Biochemist: The target is a bacterial STAS/SEC14 domain-containing protein: MKLFENEYVTLSIDENIPCLEWIGKKYMPSEAFKESEEKSLELYLKYKDRHPGMQWFIDASEVGPVSLQDTEWVIENILPQFAAAGLIKEAFVMPTRAIGKITVDNYRSDAGETIEIELFDTTEAAKDWLKS

The starting nanobody, numbered sequentially, is: QVQLQESGGGLVQAGGSLRLSCAASGSLSSMEGLGWYRQAPGKQREFVAISIYGRRIYAGSVKGRFTISRDNAKNTVYLQMNSLEPEDTAVYYCNVENLEDEYWGQGTQVTVSA

Structural biologist: Every structure and outcome here is a computed prediction, not a laboratory measurement.

Biochemist: How does E97Q/E100Q, in the binder's CDR3, alter the interaction?

Structural biologist: The predicted interaction is diminished. Q100 still rests against target Y27, but Q97 only hydrogen-bonds to target R97, where E97 forms a salt bridge. Losing that charge probably hurts, although binder E102 picks up a bridge to the same arginine.

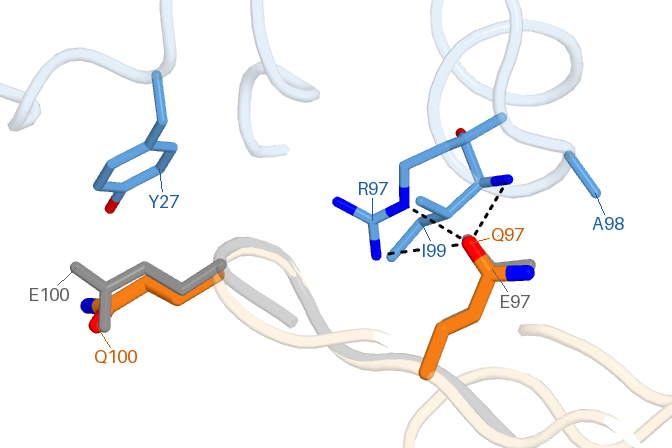
E97Q/E100Q near target Y27, R97 and I99, with old side chains gray, new ones orange and target residues blue. The close-ups each come from a single predicted structure, whose polar contacts are dashed; the text counts only contacts that most of the models share.

Biochemist: Would R55H/L99K/E100R/E102D bind any differently from the starting design?

Structural biologist: Yes, far more weakly in the prediction, with no reliable pose. Binder L99 ordinarily lies against target Y27, P65 and S67. Lysine may suit that uncharged patch poorly, and added positive charge could repel target R97.

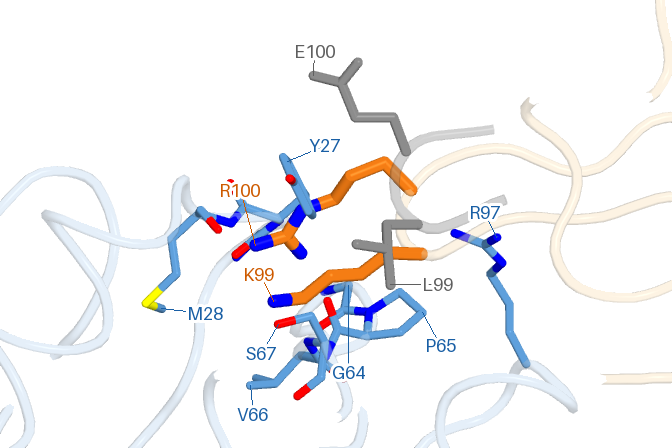
L99K/E100R overlaid on the earlier pose, near target Y27, P65, S67 and R97.

Biochemist: Is E32G/Y53F/I57R/E97W expected to keep, gain or lose binding?

Structural biologist: It is likely to lose a great deal, and it has no dependable placement. Binder E32 in CDR1, Y53 in CDR2 and E97 all normally touch target I99, so this disturbs that helix residue's surroundings while removing the bridging acid.

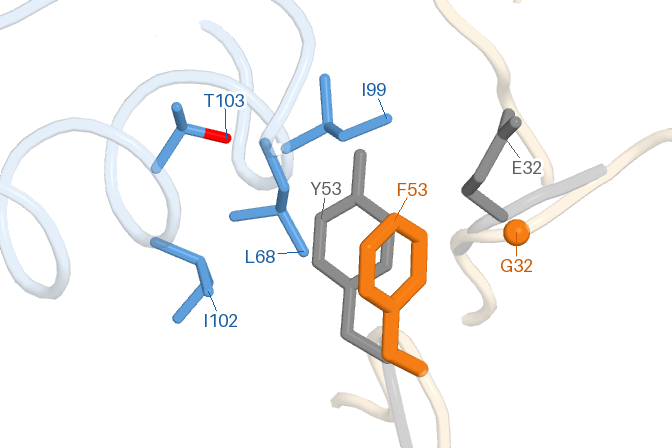
Y53F/E32G overlaid on the earlier pose, near target L68, I99 and I102.

Biochemist: Consider E97I/L99F. Does it raise, lower or preserve binding?

Structural biologist: It lowers predicted binding sharply, leaving the pose uncertain. Isoleucine can neither pair with target R97 nor copy the glutamate's hydrogen bond to the backbone of target I99.

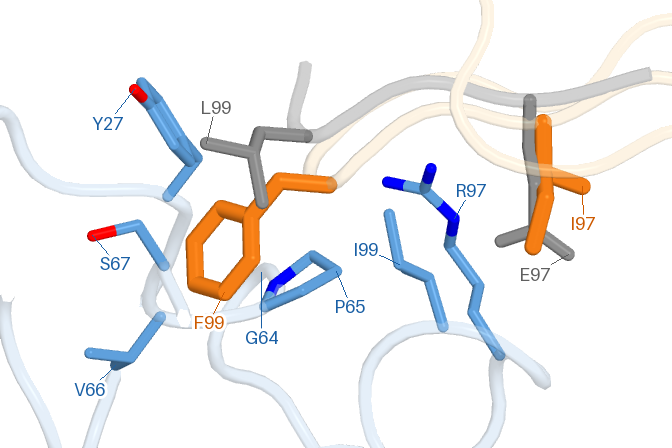
L99F/E97I overlaid on the earlier pose, near target Y27, P65, R97 and I99.

Biochemist: What does E97M/L99A do to the interaction?

Structural biologist: It is greatly diminished in the model, again without a trustworthy pose. Methionine has roughly glutamate's reach but no charge, and alanine presumably covers less of target P65 and S67 than leucine.

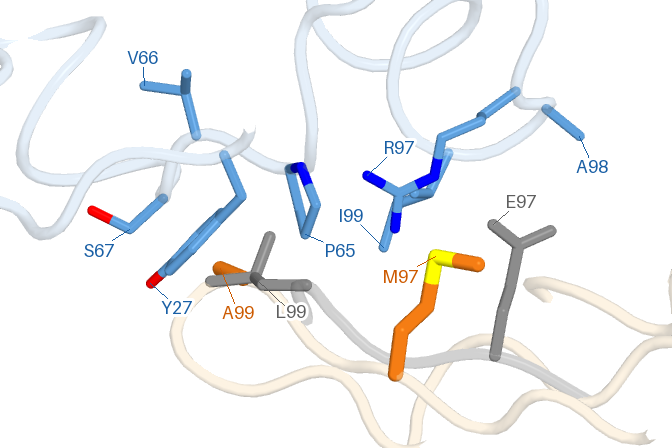
L99A/E97M near target P65, S67 and R97.

Biochemist: Would I50V/I52A/I57Y/E100Q bind differently?

Structural biologist: Yes, more strongly by prediction, and it becomes the incumbent. In CDR2, I57 only grazes target I102, whereas Y57 lies against target M94, K101 and D105. A52 largely gives up the isoleucine's contacts with target I99 and I102, while V50 settles against target A98 and I102. Binder framework residues Y37 and F47 now reach A98, with Y37 hydrogen-bonding to its backbone. Q100 stays on target Y27. Smaller side chains may let the helix sit closer, but no single mutation can take the credit.

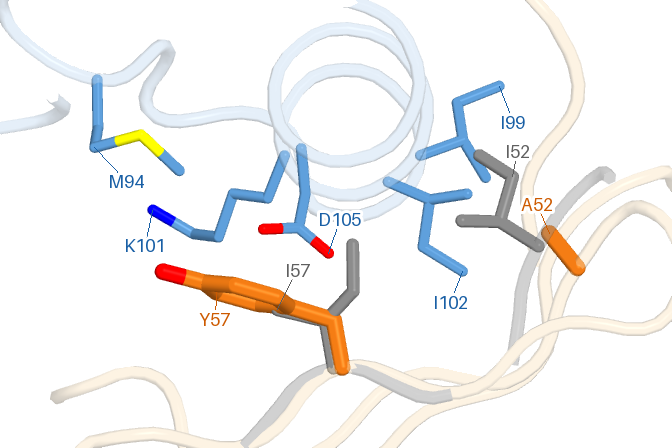
I57Y/I52A near target M94, K101, I102 and D105, with the old binder overlaid on the new pose.

Biochemist: Should G33A/A52I/Y57A/E97L keep, gain or lose binding against this incumbent?

Structural biologist: It is likely to lose heavily, and no convincing pose emerges. It removes both the new tyrosine and the bridging glutamate, and adds bulk beside target I99.

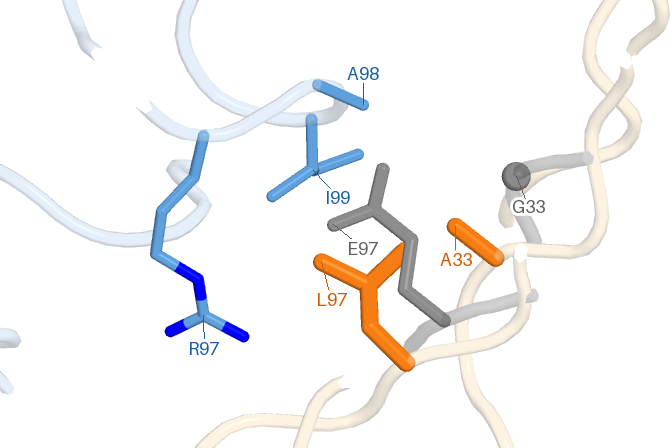
E97L/G33A near target R97, A98 and I99.

Biochemist: Does Y57K/E102Y raise, lower or preserve binding?

Structural biologist: It lowers modelled binding. Binder K57 gains a salt bridge to target D105 but leaves M94, and binder Y102 touches target R97 without the former charge pairing. The new bridge apparently cannot cover those losses.

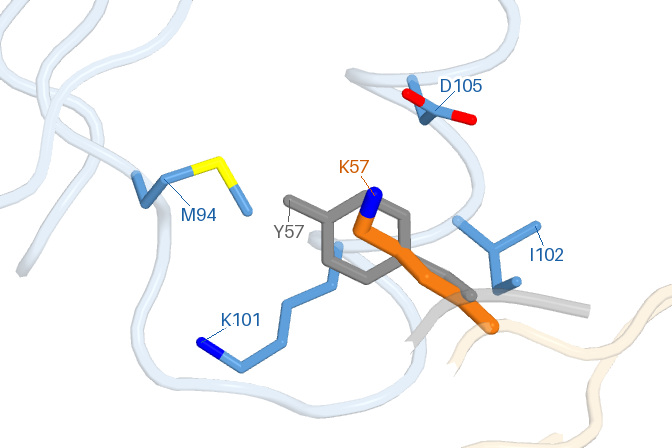
Y57K near target M94, K101 and D105.

Biochemist: How does E97V/L99V alter the interaction?

Structural biologist: The computed interaction is much diminished, with no settled pose. Short, branched valines probably reach neither target R97 nor the P65 and S67 patch well.

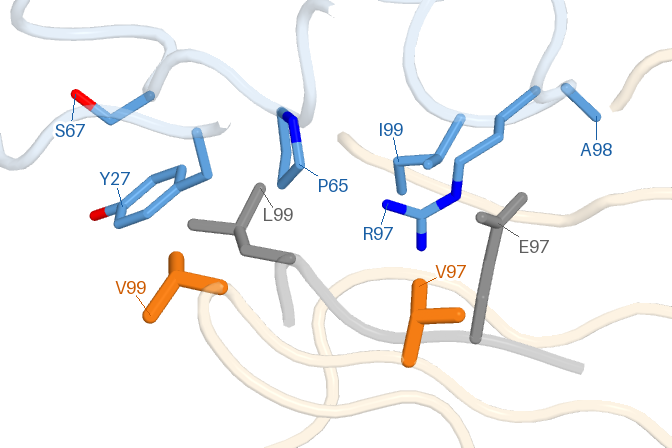
L99V/E97V near target P65, S67 and R97.

Biochemist: Would R56T/D101T bind differently from the incumbent?

Structural biologist: Yes, it is predicted to bind more strongly, and both mutations carry forward. Before and after, binder position 56 in CDR2 only brushes target I102, and position 101 in CDR3 only brushes target R97. The contacts do not explain the gain.

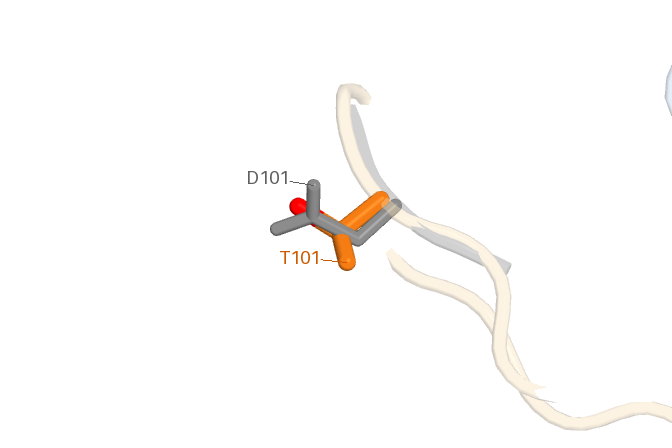
D101T, with no target residue close enough to be drawn.

Biochemist: Is S51G/E97L expected to keep, gain or lose binding?

Structural biologist: It is likely to lose substantially. Binder position 51 remains peripheral. L97 still nestles against target A98 and I99, but the salt bridge and backbone hydrogen bond disappear, suggesting that nonpolar contact alone is insufficient here.

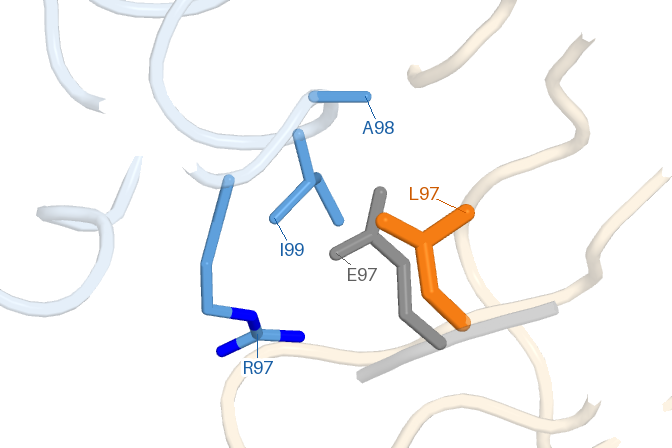
E97L near target R97, A98 and I99.

Biochemist: Consider L28I/M31F/Y57I/Q100E. What happens to binding?

Structural biologist: Predicted binding falls. The CDR1 mutations make no lasting target contact, and E100 stays on target Y27. Binder I57 touches target I102 instead of spanning M94, K101 and D105. That smaller footprint plausibly costs more than binder R55 gains by bridging to D105.

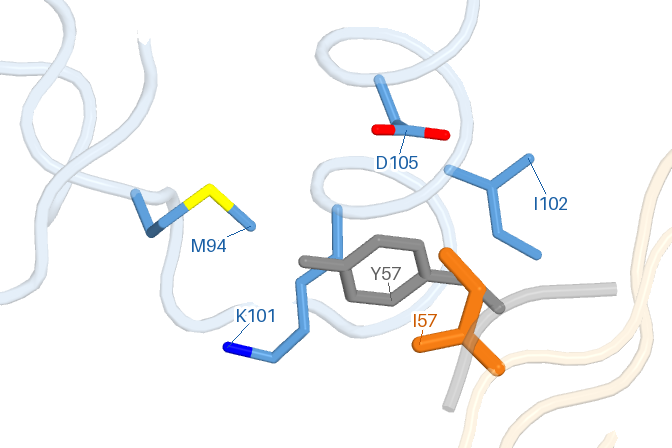
Y57I near target M94, K101, I102 and D105.

Biochemist: How does E97D/E102K change the interaction?

Structural biologist: It is strongly diminished in the model. Binder D97 keeps the bridge to target R97, but the shorter acid hydrogen-bonds to the backbone of target A98 instead of I99. Binder K102 replaces the other bridge with a positive charge beside the arginine, a likely source of repulsion.

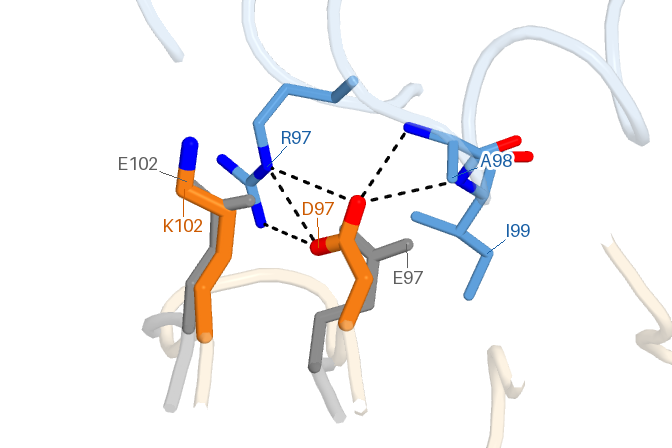
E97D/E102K near target R97, A98 and I99.

Biochemist: Would L28I/E97L/L99V/Q100F bind differently?

Structural biologist: Yes, far more weakly by prediction, and its position is unresolved. Losing the glutamate that holds target R97 could account for this, though the residues facing target P65 and Y27 also change.

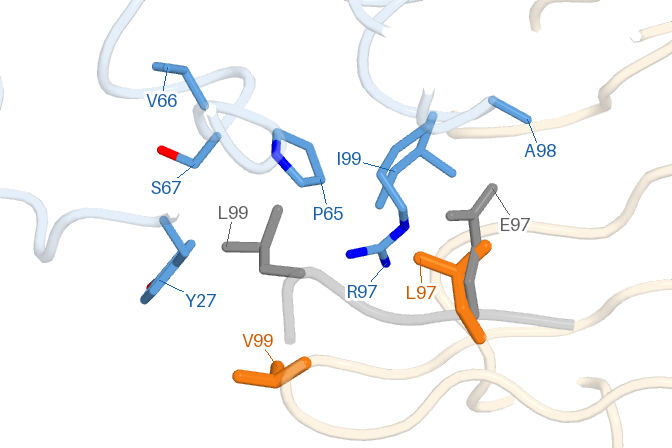
L99V/E97L overlaid on the earlier pose, near target Y27, P65 and R97.

Biochemist: Should E32Q/S51L/T56S/E102H keep, gain or lose binding?

Structural biologist: It is likely to lose some. Binder Q32 gains contact with target I99, while L51 and S56 touch little or nothing. Binder H102 only skims target R97, so the missing salt bridge is a plausible cause.

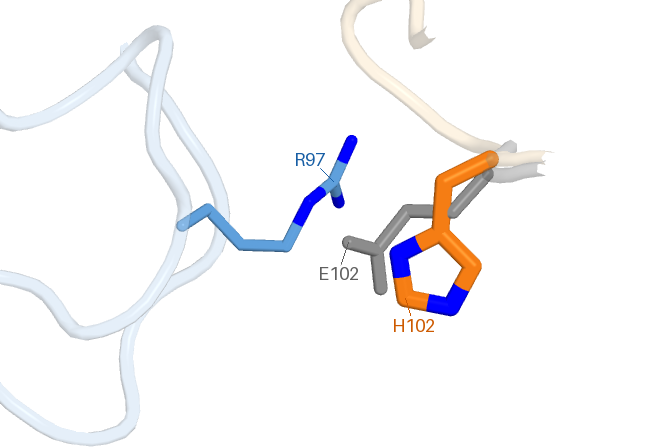
E102H near target R97.

Biochemist: Does L99W/E102Y raise, lower or preserve binding?

Structural biologist: It lowers computed binding markedly. Binder W99 keeps the backbone hydrogen bond to target R97 and trades target S67 for Y27, which binder Q100 no longer touches. The large ring may displace its neighbour, and Y102 again forfeits a salt bridge.

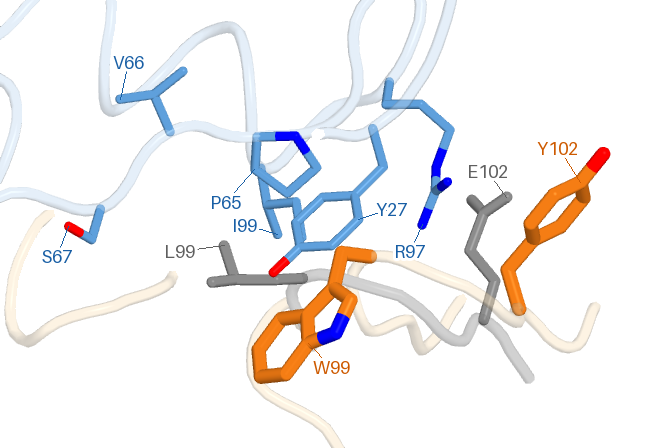
L99W/E102Y near target Y27, P65, S67 and R97.

Biochemist: What does S51F/E97A/L99F/Q100L do to the interaction?

Structural biologist: The predicted interaction is much diminished. Binder F99 adds contacts with target Y27 and I99, but A97 loses both polar bonds, L100 leaves Y27, and F51 stays marginal. Extra aromatic contact does not seem to compensate.

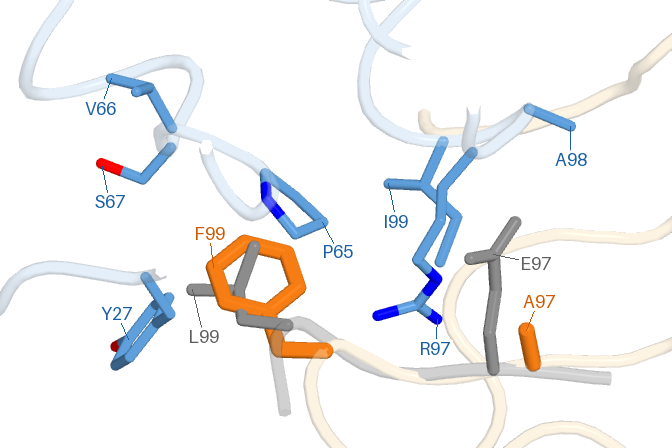
L99F/E97A near target Y27, P65, R97 and I99.

Biochemist: Would Y57F/E97R/L99Y/T101I bind differently?

Structural biologist: Yes, far more weakly in the model, with no credible pose. Putting arginine where the binder's acid meets target R97 probably turns attraction into repulsion, obscuring any effect of the other mutations.

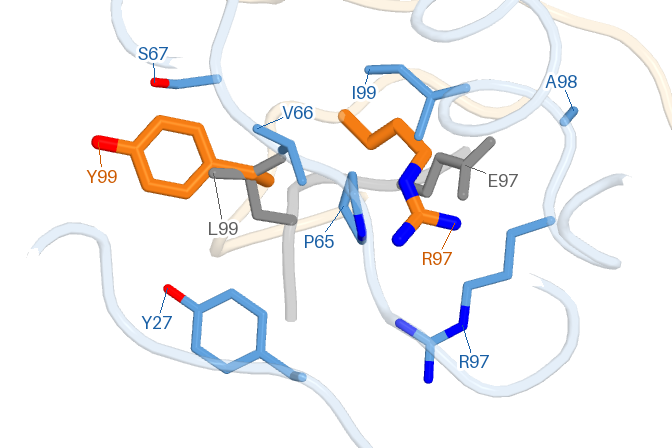
L99Y/E97R overlaid on the earlier pose, near target P65, S67 and R97.

Biochemist: Which design is best overall?

Structural biologist: The one carrying I50V/I52A/R56T/I57Y/E100Q/D101T, predicted to bind far better than the start, with a confidently modelled interface: QVQLQESGGGLVQAGGSLRLSCAASGSLSSMEGLGWYRQAPGKQREFVAVSAYGRTYYAGSVKGRFTISRDNAKNTVYLQMNSLEPEDTAVYYCNVENLQTEYWGQGTQVTVSA

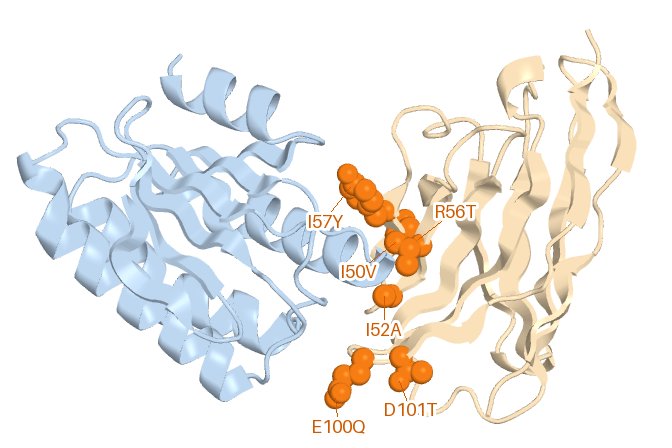
The final complex, with the target pale blue, the binder pale orange and side chains that differ from the start as orange spheres.

Biochemist: What does this target want from a binder?

Structural biologist: The predictions favor glutamates at binder positions 97 and 102, both pairing with target R97, which also takes backbone hydrogen bonds from binder N98 and L99. E97 additionally bonds to the backbone of target I99. Leucine at binder 99 fits target P65 and S67, with Q100 against target Y27.

Along the target's helix, they favor tyrosine at binder 57 across M94, K101 and D105, accompanied by small residues at 50 and 52. Binder Y37, F47 and V50 surround target A98, Y53 meets target L68 and T103, and R55 hydrogen-bonds to target N106. The threonines at binder 56 and 101 are favored as a pair, for unclear reasons.

Avoid removing or reversing the negative charges around target R97, shortening E97, or replacing L99 or Y57. Every such variant fares worse in the predictions, although each carries several mutations, so the individual roles remain inferences.